Mutating a minibinder against a copper-binding protein from Betaproteobacteria

Target sequence: MKSLLSALAAASLVLAFPAHSAEELSEGTVRKIDAPAQRVMVQHGPIKNLGMGPMTMMFKAKDAAMLKTIKEGDKVRFRVEDIGGEYTITRIEAAK

Starting binder: EDYYRRFLEILYSEDPFEALRELAEEYMDSEESRRRFYRALRRTSRRRRRRIIRLLIREFRRYYNEGFIENEEDAIAALFSLFYYIIRRLRRR

This is the structural model for those sequences.
Amino acid sequence: MKSLLSALAAASLVLAFPAHSAEELSEGTVRKIDAPAQRVMVQHGPIKNLGMGPMTMMFKAKDAAMLKTIKEGDKVRFRVEDIGGEYTITRIEAAK
Amino acid sequence: EDYYRRFLEILYSEDPFEALRELAEEYMDSEESRRRFYRALRRTSRRRRRRIIRLLIREFRRYYNEGFIENEEDAIAALFSLFYYIIRRLRRR
């Protein structure tokens, strides 16, 4: 019989520190990119972590490099945080 | 074009904050979005209104002149999102 202790230990570790599936990402479409100002206009669906309904909104990009990974018309998944009173994209990636 | 001139006229009007509220009533698709915008308008002190509108006009013109605005839907989105951006920037101090 294979080691049941190995299976139980794995299950115990999973239960003790359940990995969150991922930080909650919002979905949207890139409308315009204002690279000199490090801003991006996104037509987005719900943003649950901010309690925000669907709209088109301007966000600051936390890192200018993020703006180089996207283009107008891209469908994206992204994370927005309220940093110092400014809605800031902290993560952005292409959606399928 | 016609929407650009119209929105600038609204911002230059006697009470641009009331005009913005009326635009939100007309263009925002949900009650929740309208309430959030109305709250943002109400929380803006009278002392700061002139400065906010001046900045909004400047940024809106720049967005139009630089080709960020291609139609009325873009113009409305720009107007509301620039307003939010400006009021939050001014509050960071």

All structures and binding outcomes here were computed from models of the target and binder together, not measured.

Round 1 tried F68Y in a binder loop, where the phenylalanine lay against target I33 and D34. Judged against the starting design, the mutation reduced predicted binding. The variant had no reliable pose, so one can only suggest that the added hydroxyl was hard to accommodate there.

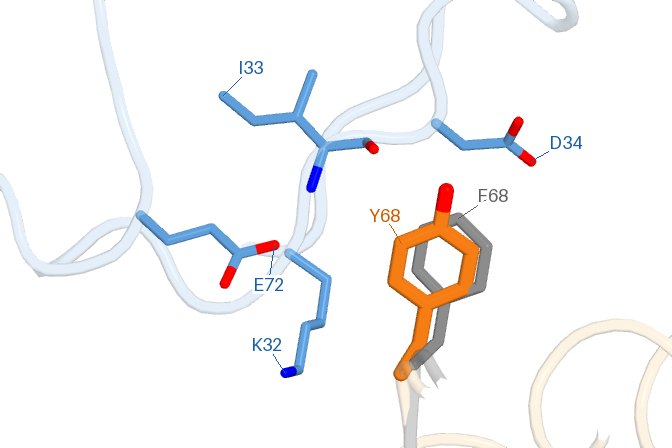
F68Y overlaid on the earlier pose near target K32, I33 and D34, with the old side chain gray, the new one orange and target residues blue. Only one of the repeated predictions is pictured each time, with dashes for its possible hydrogen bonds; the discussion ignores those that don't recur across predictions.

Round 2 combined D29E+S81R. Binder D29, in a loop, grazed target P54, while S81 in helix 5 rested on target M57 and M58. The modelled hold was far looser than that of the working design, still the starting sequence. No dependable pose emerged. A long, charged arginine could have crowded the methionines, though D29E was not tested separately.

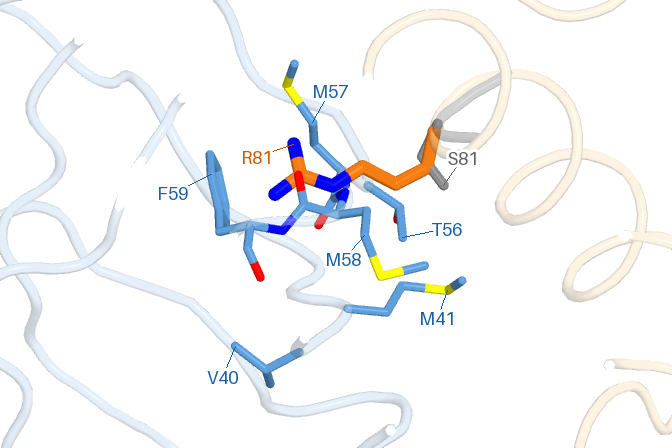
S81R overlaid on the earlier pose near target T56, M57 and M58.

Round 3 tried Y63K+S81L. Y63, in binder helix 4, hydrogen-bonded to target D34 and leaned on D34 and M58, and S81 again lay on the methionines. Carrying both, the binder was predicted to bind far worse than the working design, and it could not be placed with confidence. Losing the tyrosine, enlarging position 81, or both could have been responsible.

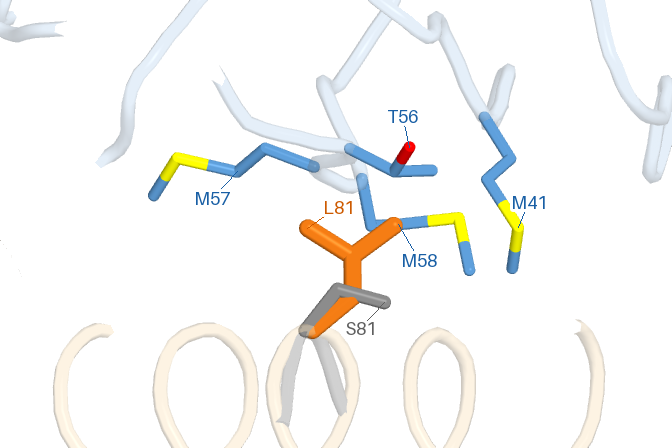
S81L overlaid on the earlier pose near target M41, M57 and M58.

Round 4 made Y84F in helix 5, where the tyrosine contacted target M57. This variant was a weaker predicted binder than the working design, with an uncertain pose. Only a hydroxyl was removed, and it had shown no hydrogen bond to the target, so the contacts did not explain the loss.

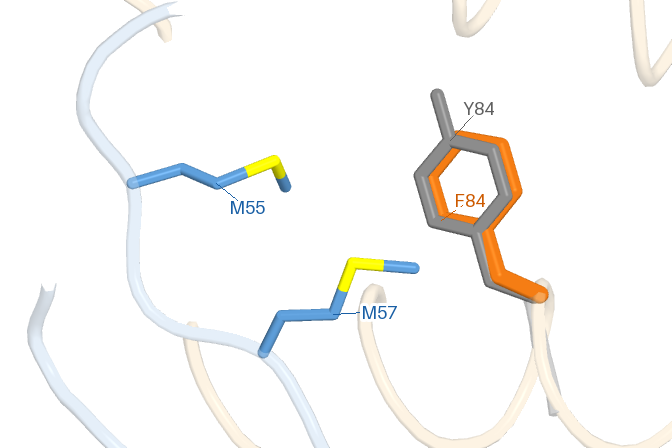
Y84F overlaid on the earlier pose near target M55 and M57.

Round 5 tried D29Q, at the loop position that brushed target P54. Computed binding was about unchanged. The glutamine made no lasting contact, and binder Y63 stopped packing against target D34. Position 29 seemed to contribute little, and the starting sequence stayed in place.

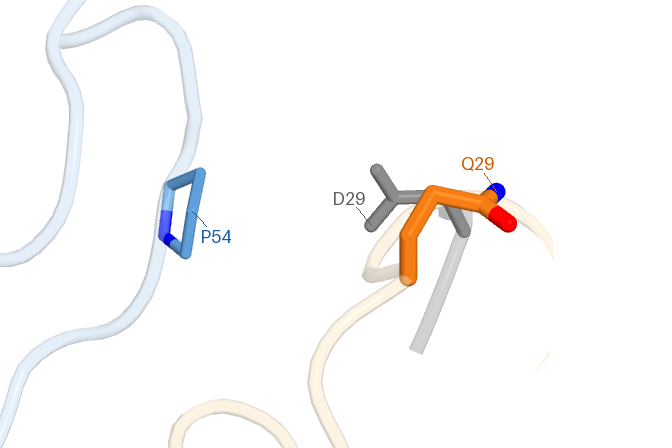
D29Q beside target P54.

Round 6 made A77G in helix 5, where the alanine sat against target T56. The predicted hold was far firmer than the working design's, and A77G was kept. The glycine only skimmed target T56, M57 and M58, but other contacts appeared: binder E32 with target G51, binder E70 against target K32, and a hydrogen bond from binder Y63 to target R39. Glycine usually costs helix stability, but removing the methyl group may have let the helix settle better against this strand.

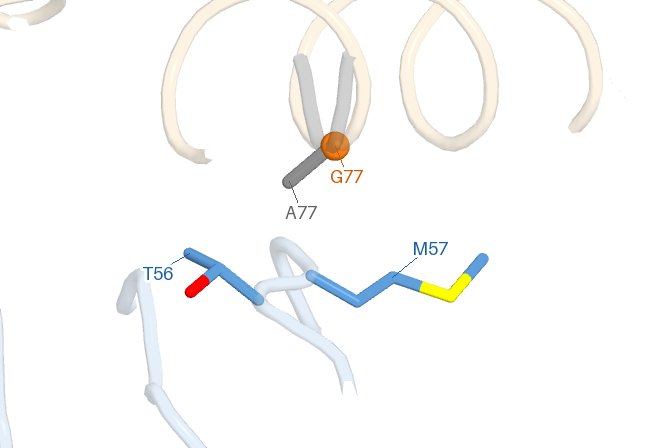
A77G near target T56 and M57, with the old binder overlaid on the new pose.

Round 7 paired G67E+E73L. Binder G67, in a loop, lightly touched target K32, and E73 in helix 5 lay on target T56. The pair was predicted to bind far worse than the working design and gave no trustworthy pose. The loop may have needed glycine's flexibility, or leucine may have suited the polar threonine poorly.

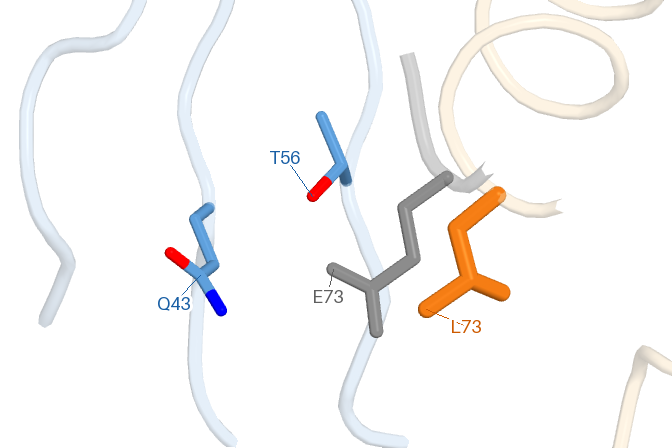
E73L overlaid on the earlier pose near target Q43 and T56.

Round 8 tried R62Y in helix 4, where the arginine sat near the similarly charged target R39. The variant was about as effective a predicted binder as the working design and was not kept. The tyrosine found no stable contact, and binder Y84 lost its contact with target M57. Relieving the repulsion apparently brought no net gain.

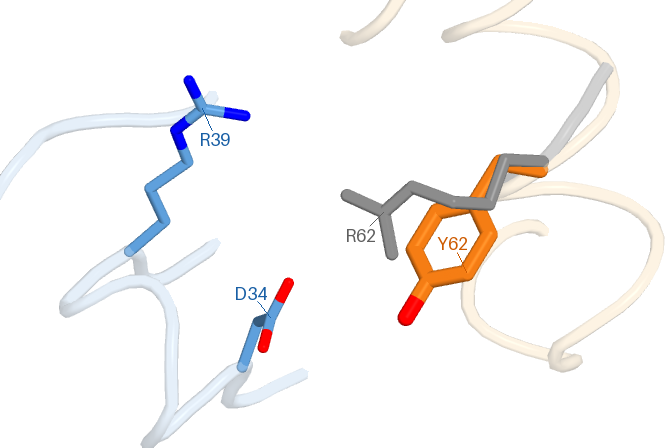
R62Y near target D34 and R39.

Round 9 made S33N in helix 3, where the serine only grazed target G51, M52 and G53. The mutation improved predicted binding and joined the working design. The asparagine lay against target G53 and hydrogen-bonded to the backbone of G53 and P54. Its longer amide probably reached backbone groups that serine could not. Binder R36 also gained contact with target M52, while binder R88 traded target G84 and E86 for a salt bridge to D82 and a backbone hydrogen bond to G85.

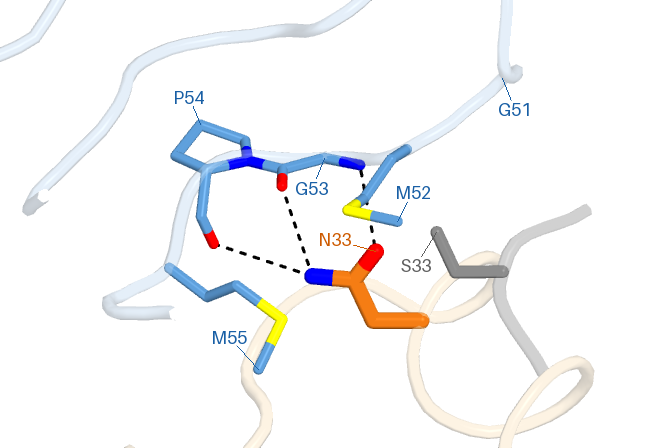
S33N beside the target segment from G51 to M55.

Round 10 combined E32R+T44V. Binder E32 in helix 3 brushed target G51, and T44, in a loop, had no persistent target contact. The modelled hold was looser than the working design's. The arginine rested on target G51 and the valine made no lasting contact, but binder R36 came off target M52, which may have mattered more.

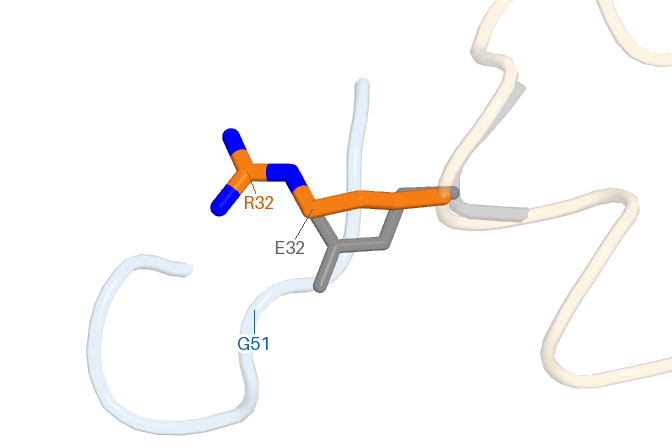
E32R, from the pair with T44V, beside target G51.

Round 11 tried E32R+R61V, pairing the same change near target G51 with one at a helix 4 position that had no regular target contact. The binder was predicted to bind worse than the working design. The arginine just grazed target G51, the valine stayed unengaged, and binder R36 again lost target M52. That pointed toward the shared mutation without isolating it.

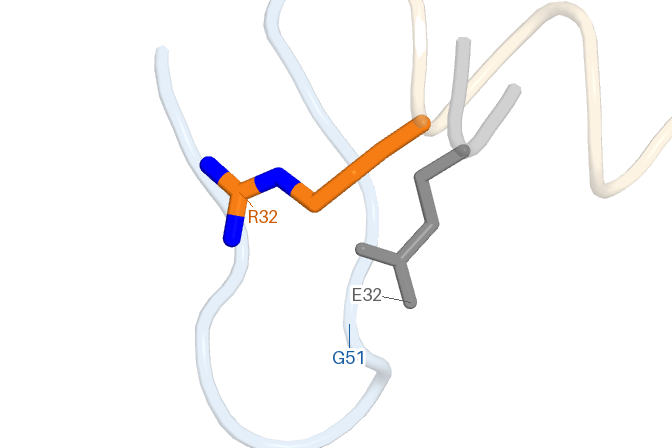
E32R, from the pair with R61V, beside target G51.

Round 12 returned to R62Y. The binder's arginine now formed a salt bridge with target D34 while remaining near R39. The variant was about equal to the working design in predicted binding and was set aside. The tyrosine merely brushed target D34, and binder R88 lost its hydrogen bond to target G85. Attraction and repulsion at position 62 may have roughly cancelled.

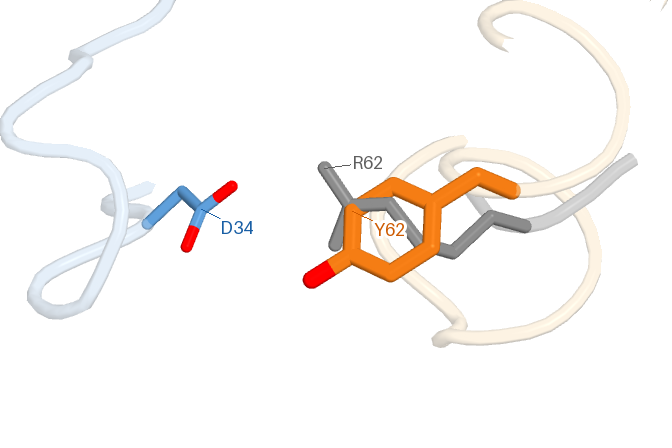
R62Y beside target D34.

Round 13 combined two binder loop mutations, S30D+F68M. S30 lightly touched target G53, and F68 lay on target D34. Together they left computed binding about unchanged, and neither was carried forward from this round. The aspartate settled against target G53, and the methionine spread over target K32, I33 and D34. Position 68 seemed to tolerate another nonpolar side chain, at least in this pair.

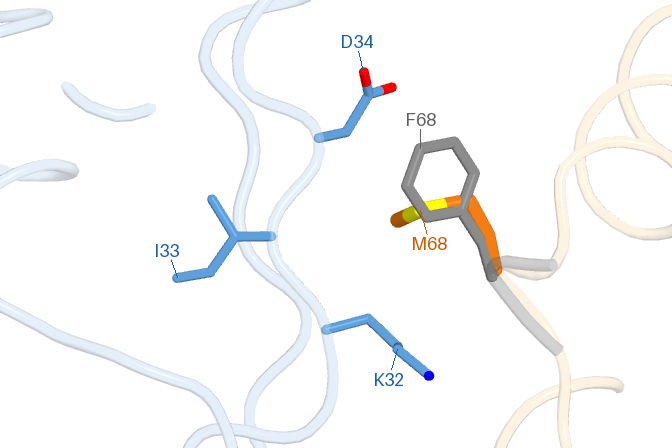
F68M against target K32, I33 and D34.

Round 14 tried Y63L+E73S. Binder Y63 hydrogen-bonded to target D34 and R39 and contacted D34 and M58, while binder E73 lay on target T56 and hydrogen-bonded to it and Q43. The predicted hold was looser than the working design's. The leucine retained only the M58 contact, and the serine only the hydrogen bond to T56. Either loss of polar contacts could have contributed.

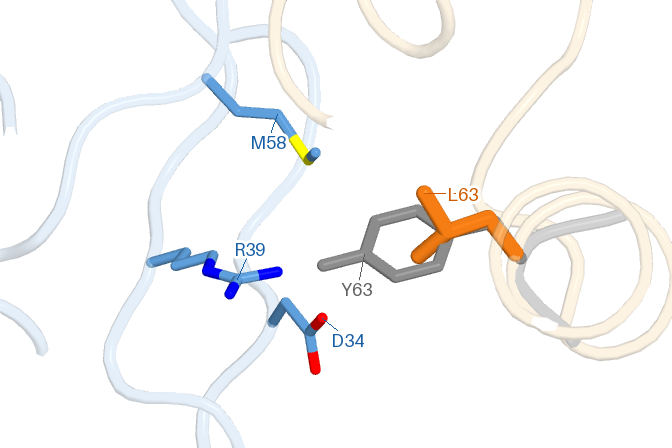
Y63L near target D34, R39 and M58.

Round 15 tested E32R alone, replacing the glutamate that brushed target G51. The binder was predicted to bind worse than the working design. The arginine skimmed target N49, L50 and G51. Binder S30, R36 and R88 gained contacts with target G51, Y87 and G84, respectively, but binder N33 lost target G53 and binder R36 once more lost target M52. Since that last loss accompanied every E32R variant, the charge reversal probably disturbed how helix 3 met this target loop.

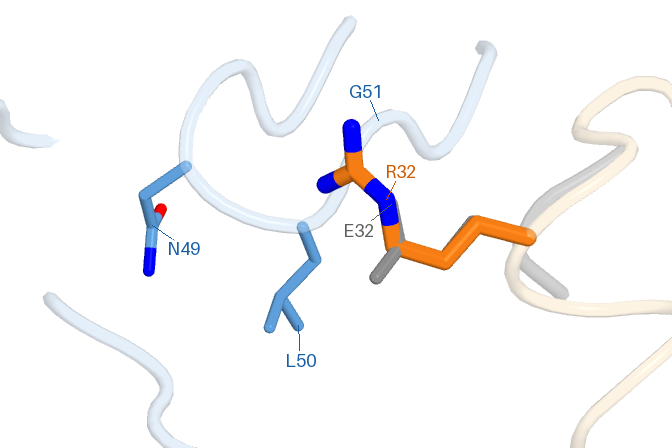
E32R near target N49, L50 and G51, with the old binder overlaid on the new pose.

Round 16 made Y63F, removing the hydroxyl from the tyrosine that engaged target D34, R39 and M58. This was a weaker predicted binder than the working design. The ring stayed on M58 but lost both polar partners, as leucine had. The hydroxyl therefore appeared to matter in its own right.

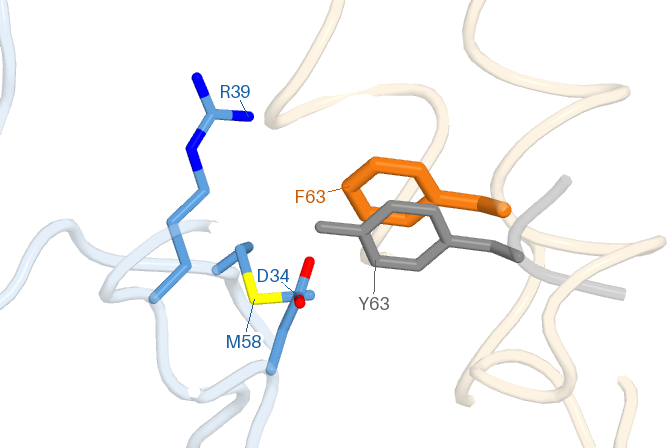
Y63F near target D34, R39 and M58.

Round 17 tried F80V in helix 5, where the phenylalanine only grazed target M55. Predicted binding improved over the working design, and F80V was kept. The valine had no lasting target contact, but binder M28 now lay against target M55, while binder R88 lost its salt bridge to target D82. Removing the bulky ring may have made room for the methionines to meet.

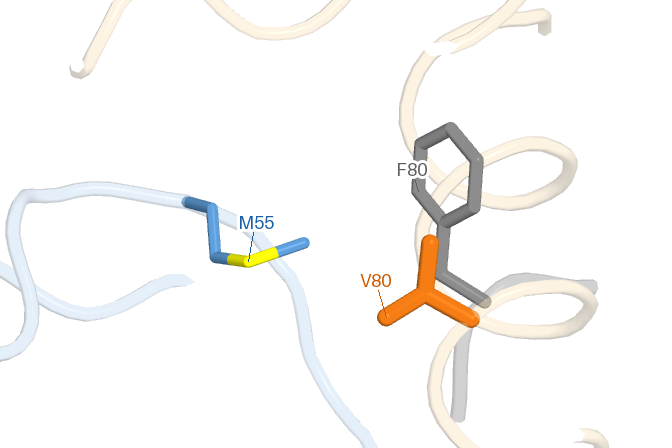
F80V near target M55.

Round 18 combined S30D+A78V. Binder S30 now rested on target G53, and A78 in helix 5 brushed target M41 and M58. The modelled hold was firmer than the working design's, and both were kept. The aspartate stayed on G53, while the valine made fuller contact with M58. Extra nonpolar packing was a plausible reason, but neither mutation was tested alone.

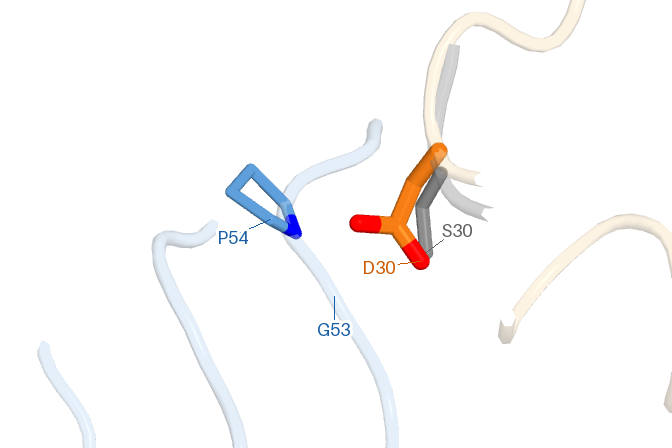
S30D beside target G53 and P54.

The best design overall carried S30D+S33N+A77G+A78V+F80V. It was predicted to bind far better than the starting design, with a confidently modelled interface.

Final binder: EDYYRRFLEILYSEDPFEALRELAEEYMDDEENRRRFYRALRRTSRRRRRRIIRLLIREFRRYYNEGFIENEEDAIGVLVSLFYYIIRRLRRR

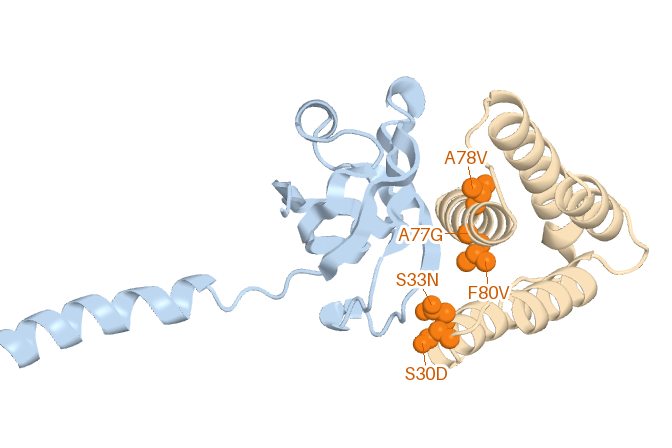
The final complex, with the target pale blue, the binder pale orange and side chains that differ from the start as orange spheres.

The predictions favored a close fit of binder helix 5 against the target strand from T56 to M58, with glycine at 77, a small serine at 81, and nonpolar V78 and L82 on target M58. Near target M55, they preferred valine to phenylalanine at binder position 80, with binder M28 supplying the contact. At the target loop from G51 to P54, they favored asparagine at binder position 33 for backbone hydrogen bonds, with binder D30 on G53 and binder R36 on M52.

Polar contacts surrounded this center. Binder position 63 did best as a tyrosine bridging target D34 and R39, and binder E73 hydrogen-bonded to target Q43 and T56. Binder E70 and D74 met the positive patch at target R31 and K32, beside the nonpolar binder F68. Binder Y84 contacted target M57 and Y87, and binder R88 paired with target D82. Binder positions 29 and 62 appeared more forgiving.

The predictions argued against arginine at binder position 32, tyrosine at 68, and removing the hydroxyl at 63 or 84. Large side chains at 81 and replacements of G67 or E73 also looked risky, although those were only tested in pairs.